Scientist: The target is an Lrp/AsnC family transcriptional regulator from Actinomycetota: MDTIDRKILRALLEDGRQTNARLAERVGLSPSATLERVRRLERNGSIRGYRAVIDPEAVGYGVQALVGIRLRTHVAAGIQPFERAVQEVEGIVSCYHVTGPFDYVLHVVARDLADLRDLNNNQIAALPSMGRLESLLVLSEIKTGPVWPLQE

The starting design is an 87-residue minibinder: SNAFAELGLKRAVYVPFGPGRSGEEELRDLREFARSIRAVLREAQRELAAAGGRSPALRKLIRRLRRYLRQIRRTAEDVREEMRRAQ

Modelled complex:
């Protein structure tokens, strides 16, 4: 990862929709040299993809919550089915394996509180090896992203 | 109580949904949830007044908190109806 690659990544974090020609101007390379570097960054996994950043309320999700999960068992045979089943629950947008009082923290979305009640009581509670769950309501999003810090 | 409350997160608003609750326990927990939402709402209203009414973010939060209070009342009615059908 050289200085030019870092400039490319910084520029794409600011505007992922800019043209290759504009990107090339910003980083001081020809368009062909810029495109090759972008394709290499994509191939080597430095760029994992491009996605729109969407307001969940605009698409009908009026509730967000962070859900702490404590499994009943910590043996591998109980953990892997849980992690696979999480992938199938549409209202779970992120799942992190963590340390501390919980085994996992989920970020979930729901249309309203009745929908969140159904998600927690009937869908998340039915996941393999489920023990306890505790939920925090997200009151507002103060800083979102992620926008990874990049040194020059 | 839950693990977040035990860690002393006083501003946290705990959602009382999860397995293993009786209808009576759920109604009690919904009352506490509503109390927590009202406390945050009062604080947000005080902050908006201190800002001279000039905070789109606080206004959006206040509207959302009022919406949640209405939804809590409806959810409590759903729980009461479920309890009646179980008798």

Where does it sit?

Colleague: A binder loop runs along target strand residues S135 to L137, then passes the target helix bearing L113 and R117. The binder's first helix lies by target F102, while its second and third face L113, R117 and L139, the third also reaching target E57. All structures and outcomes here are computed predictions, not measurements.

Scientist: Is binding lost with K to N at position 60 of the binder?

Colleague: No, it's predicted to be preserved, and the baseline stays. This third-helix lysine forms a salt bridge with target E57, whereas asparagine finds no lasting partner. Binder R64 also trades its E57 bridge for a hydrogen bond to target S140, so those bridges seem dispensable.

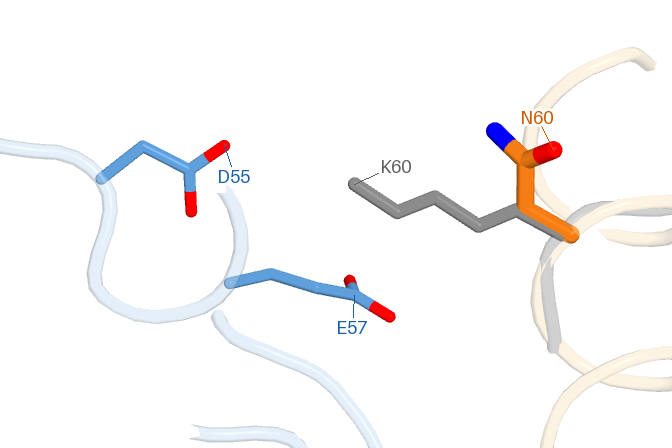
K to N at position 60 near target D55 and E57, with the old side chain gray, the new orange and target residues blue. These views use one predicted model apiece and draw its polar contacts as dashes; the text follows the consensus of the predictions, so the two can differ.

Scientist: Which way does binding move with V to H at position 15 plus F to I at position 17?

Colleague: Sharply downward, in the prediction. In the baseline loop, V15 rests against target L116, S135 and L137, and F17 against L113, L116, R117 and N120. The mutant can't be placed reliably. Disrupted hydrophobic packing is plausible, but neither mutation can be singled out.

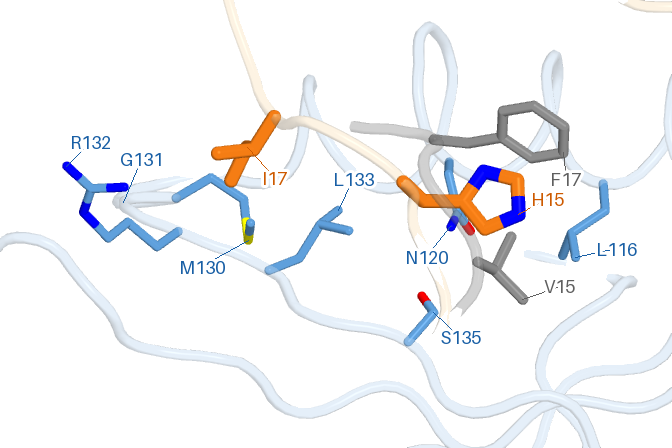
V to H at position 15 and F to I at position 17, overlaid on the baseline pose near target L116, N120 and S135.

Scientist: I'm tempted to drop E to I at position 82. Would I miss a better binder?

Colleague: No, drop it; predicted binding declines. E82, late in the binder's third helix, pairs with target R117. Isoleucine has no charge and makes no stable contact, so the missing salt bridge probably explains it.

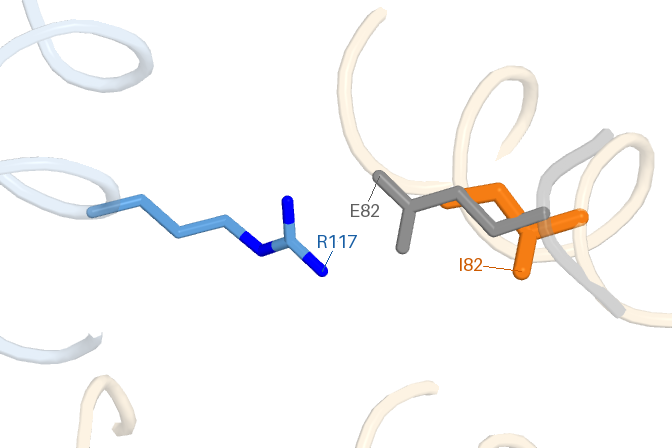
E to I at position 82, beside target R117.

Scientist: Does E to R at position 82 reduce the hold on the target?

Colleague: Yes, the modelled hold is reduced. The salt bridge gives way to a positive charge near target R117, and binder E26 stops packing against that arginine. Both replacements suggest that an acid belongs here.

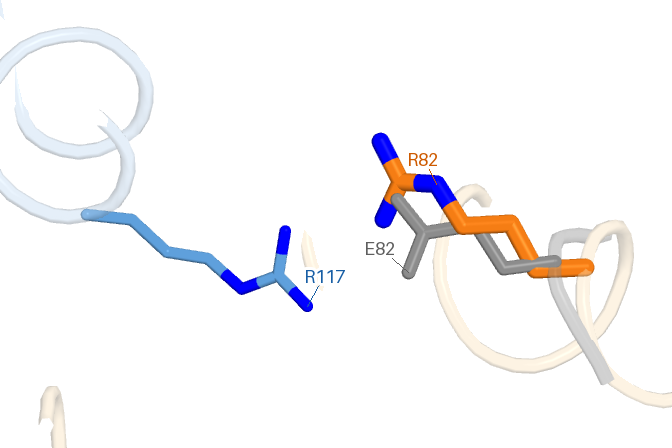
E to R at position 82, beside target R117.

Scientist: Is binding lost with K to Q at position 60?

Colleague: No, it's expected to hold steady. Glutamine only grazes target E57, again suggesting that the lysine's salt bridge adds little.

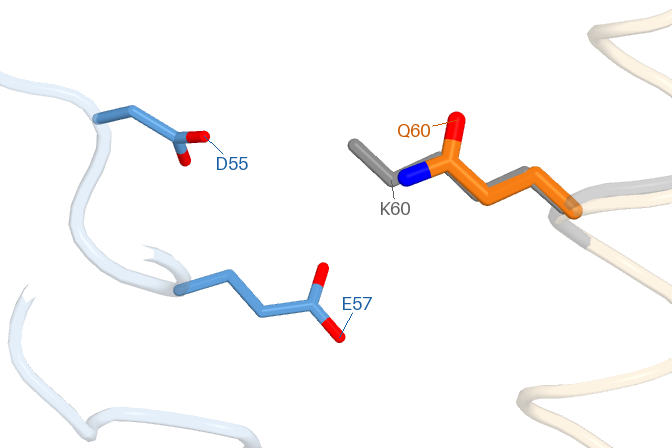
K to Q at position 60, with target D55 and E57.

Scientist: What's the direction for K to S at position 60 with R to V at position 64?

Colleague: Downward: computed binding deteriorates. Both salt bridges to target E57 go. Valine also can't make arginine's hydrogen bond to the target L139 backbone, and binder Y68 loses its bond to the target G62 backbone. Since position 60 tolerates other changes, I suspect position 64, though this mutant doesn't isolate it.

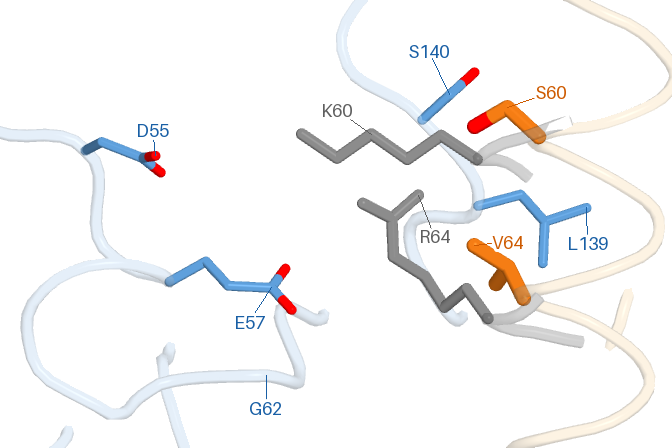
K to S at position 60 and R to V at position 64, with target E57, G62 and L139.

Scientist: Would skipping V to Y at position 15 mean missing a better binder?

Colleague: No, binding is predicted to decline. Tyrosine keeps target L116 but loses valine's packing on S135 and L137 and its backbone pairing with S135. Binder F17 also slips off target L113 and L116 and loses its bond to N120. The ring seems too bulky for the loop to stay seated.

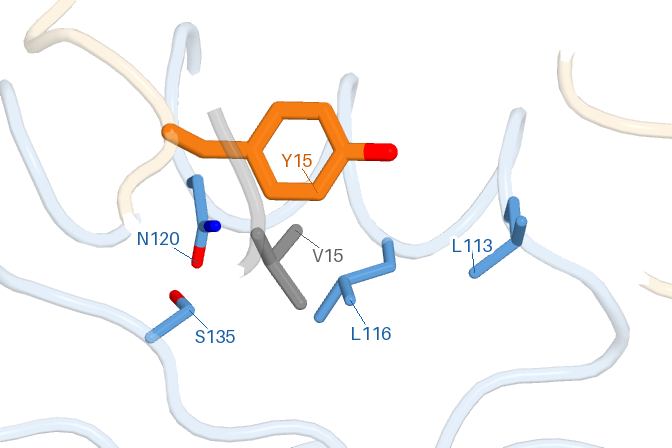
V to Y at position 15, with the old binder overlaid on the new pose near target L113, L116, N120 and S135.

Scientist: Does N to L at position 2 with F to L at position 17 loosen the hold?

Colleague: Yes, the predicted hold is far weaker. Binder N2 only brushes target E134, while F17 lies broadly against the target helix. That makes the lost ring the likelier cause, but with paired mutations and no trustworthy pose, it's uncertain.

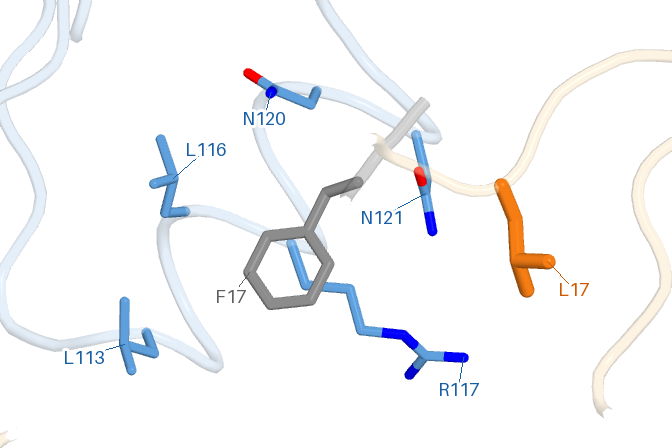
F to L at position 17, overlaid on the baseline pose near target L113, L116, R117 and N120.

Scientist: Is binding lost with K to V at position 60?

Colleague: No, it's preserved in the prediction. Valine gives up the bridge to target E57, and binder Y68 picks up packing on target V63. Position 60 appears permissive, and the starting design remains the baseline.

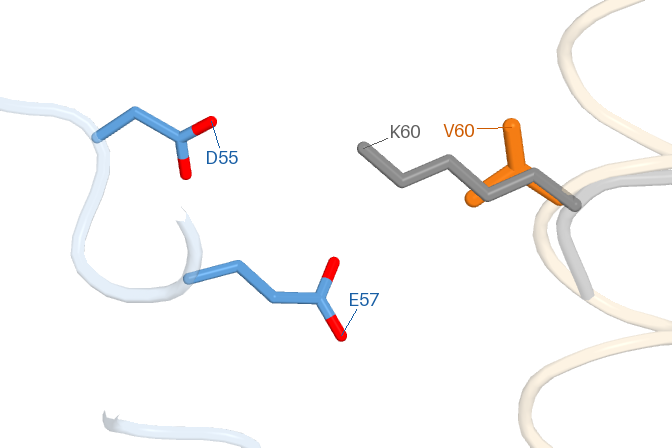
K to V at position 60, with target D55 and E57.

Scientist: For T to V at position 75, which way does binding go?

Colleague: Upward: predicted binding improves, and this becomes the baseline. The third-helix threonine hardly meets target A114 and R117, whereas valine nestles against L113 and A114. Binder A3 also gains contact with target P101. Swapping a hydroxyl for a methyl probably suits the nonpolar L113 patch without adding much bulk.

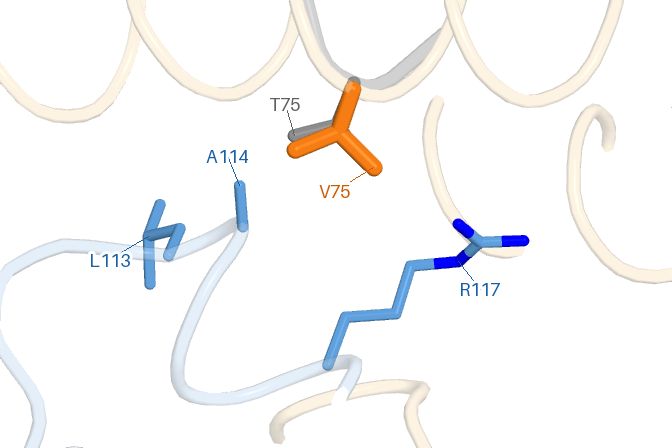
T to V at position 75, with target L113, A114 and R117.

Scientist: If I drop Q to T at position 71, do I miss an improvement?

Colleague: No, computed binding declines. This third-helix glutamine lies against target D112 and L113 and hydrogen-bonds to the L113 backbone. Threonine keeps only the L113 packing, presumably being too short to make the bond.

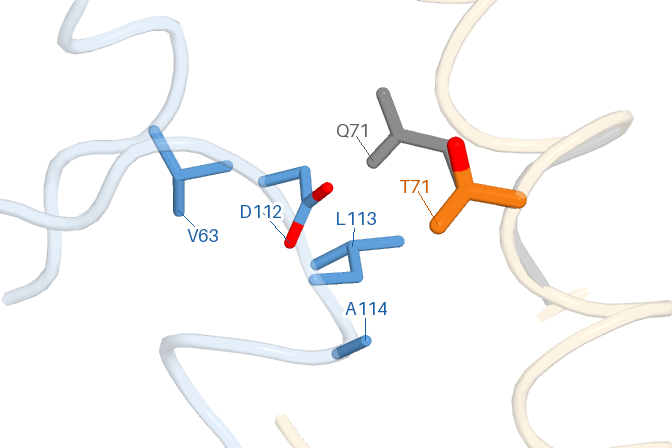
Q to T at position 71, with target D112, L113 and A114.

Scientist: Does F to L at position 17, by itself, reduce the hold?

Colleague: Yes, the modelled hold weakens. Leucine retains target R117 but loses L113, L116 and N120, including the backbone hydrogen bond. Hydrophobicity alone seems insufficient; the broad ring probably spans this surface better.

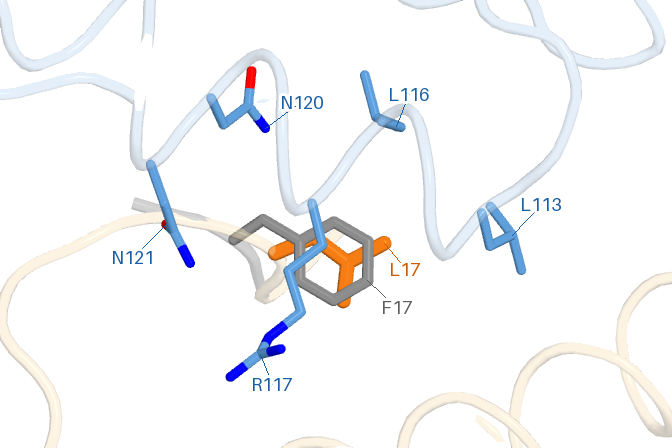
F to L at position 17, with target L113, L116, R117 and N120.

Scientist: Is binding lost with F to V at position 33?

Colleague: Yes, it's predicted to decline. From the second helix, phenylalanine reaches target L113 and L137, while valine engages neither. Binder F17 also loses its bond to target N120, so the large side chain may both fill the interface and support the loop.

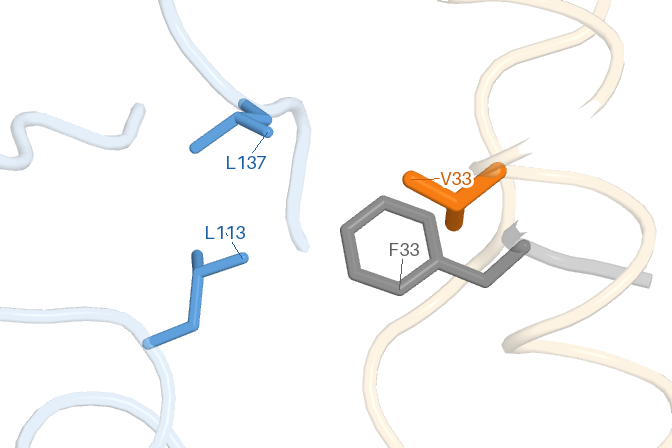
F to V at position 33, with target L113 and L137.

Scientist: Which direction does S to L at position 1 take us?

Colleague: Neither: predicted binding is about the same, so it isn't kept. Both residues merely skim target E134 from the binder's tip. Binder V40 gains contact with target L139, without evident benefit.

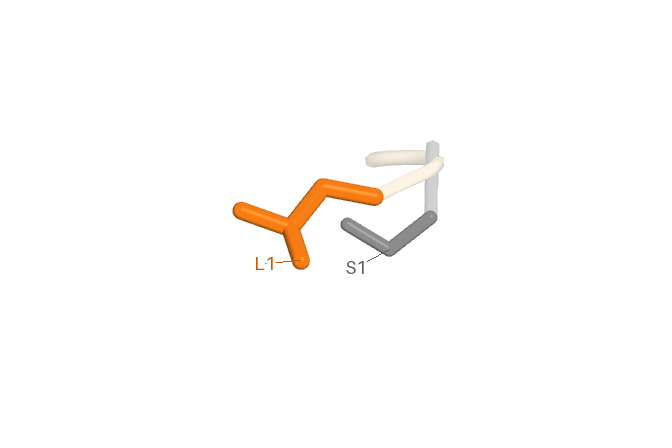
S to L at position 1, with no target residue close enough to draw.

Scientist: I'm tempted to drop F to R at position 4. Would I miss a better binder?

Colleague: No, it's expected to bind about the same. This first-helix phenylalanine contacts target F102, E134, S135 and L136. Arginine holds none of them, and binder A3 loses target P101, F102 and E134. The contacts don't explain why that costs so little.

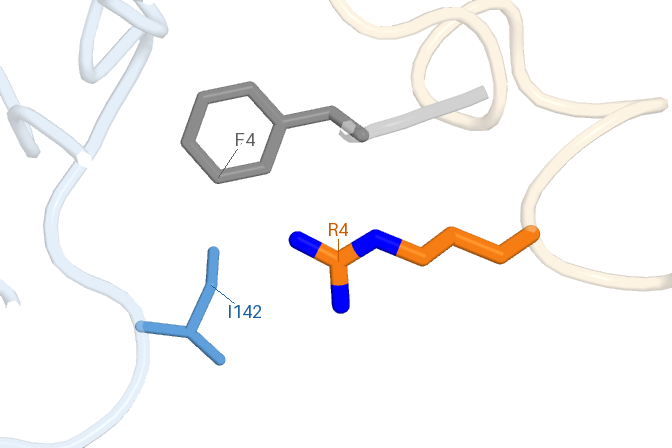
F to R at position 4, with the old binder overlaid on the new pose near target I142.

Scientist: Does L to F at position 9 with E to W at position 26 reduce the hold?

Colleague: Yes, greatly, in the prediction. Loop position 9 loses its faint touch on target L136. In the second helix, position 26 exchanges packing and a salt bridge with target R117 for packing on N121. Losing an R117 partner echoes binder position 82, though either mutation could contribute.

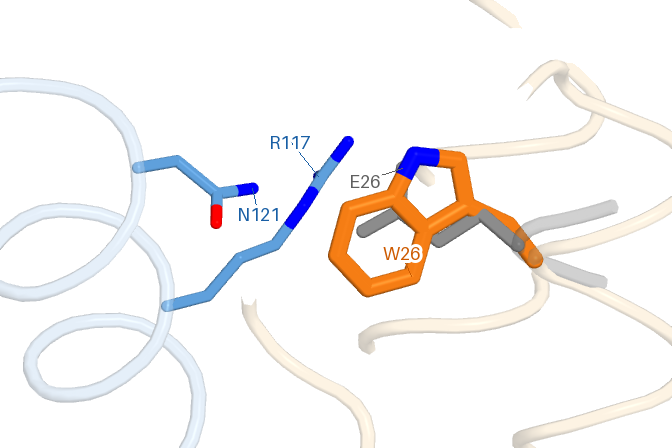
E to W at position 26, with target R117 and N121.

Scientist: Is binding lost with V to E at position 15?

Colleague: Yes, modelled binding declines. Glutamate forms a salt bridge with target R132 but gives up valine's packing and its backbone pairing with target S135. Binder A3 loses its contacts too. New ones from binder L65 and Y68 around target L139 apparently can't compensate.

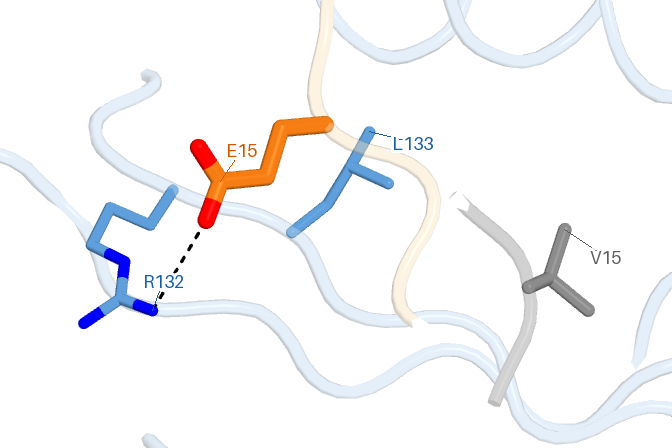
V to E at position 15, with the old binder overlaid on the new pose near target R132 and L133.

Scientist: What's the direction for N to S at position 2 with G to I at position 18?

Colleague: Upward: computed binding improves, and both join V75 in the baseline. Position 2 still only brushes target E134. Loop position 18 loses its backbone hydrogen bond to target N121, which isoleucine scarcely touches, and binder L7 leaves target P101. These contacts don't explain the gain, and neither mutation can take sole credit.

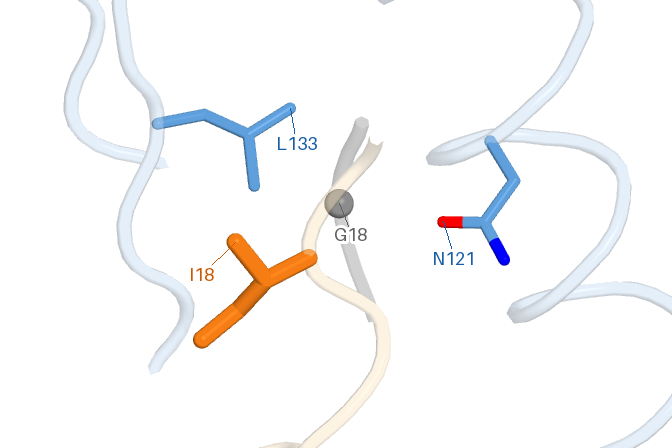
G to I at position 18, with target N121 and L133.

Scientist: Would dropping F to W at position 4 mean missing a better binder?

Colleague: Yes, keep it; it's predicted to bind better. Tryptophan retains target F102, E134 and L136, adds target L66, V67, G68 and V105, and hydrogen-bonds to the E134 backbone. Binder L7 regains target P101. Since arginine is tolerated here, phenylalanine may contribute little, while the larger indole reaches more surface and offers a hydrogen-bond donor.

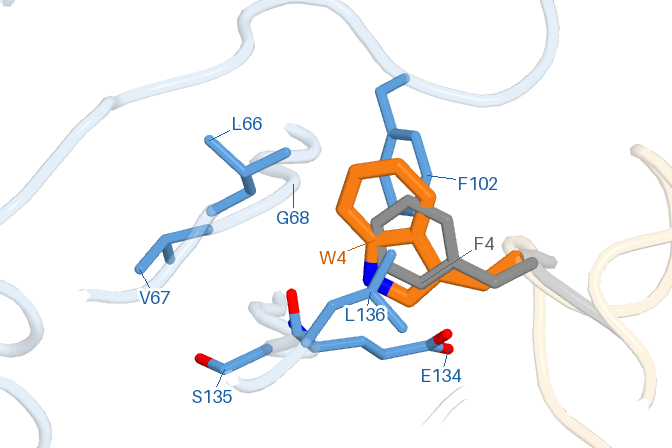
F to W at position 4, with target L66, V67, G68, F102, E134 and L136.

Scientist: Which design is best overall?

Colleague: That one, combining N to S at position 2, F to W at position 4, G to I at position 18 and T to V at position 75. It's predicted to bind far better than the start, with a confidently modelled interface in which binder S2 hydrogen-bonds to target E134.

Its sequence is: SSAWAELGLKRAVYVPFIPGRSGEEELRDLREFARSIRAVLREAQRELAAAGGRSPALRKLIRRLRRYLRQIRRVAEDVREEMRRAQ

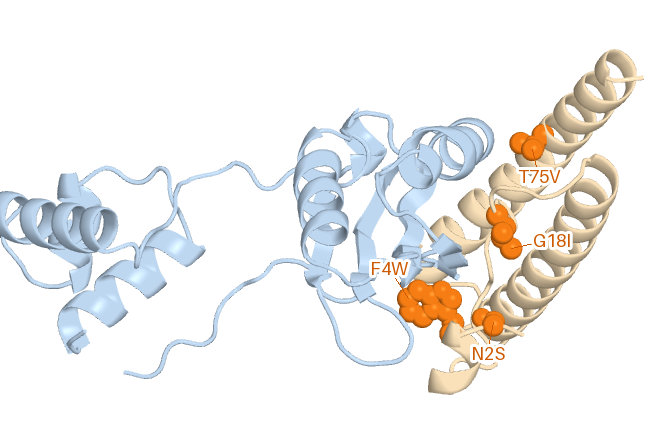
The final complex, with the target pale blue, the binder pale orange and side chains that differ from the start as orange spheres.

Scientist: So what does this target want from a binder?

Colleague: The predictions favor fitted hydrophobic cover over target L113, A114, L116 and L137: aromatic rings at binder positions 17 and 33, and compact valines at 15 and 75. They favor tryptophan at binder position 4, acids at 26 and 82 facing target R117, and long side chains that bond to the target backbone at 71 and probably 64. The evidence for 26 and 64, like that for binder S2 and I18, comes only from paired mutations.

Binder positions 1 and 60 look forgiving. The predictions argue against a bulky or charged residue at 15, smaller side chains at 17, 33 or 71, and a nonpolar or positive replacement for an acid beside target R117.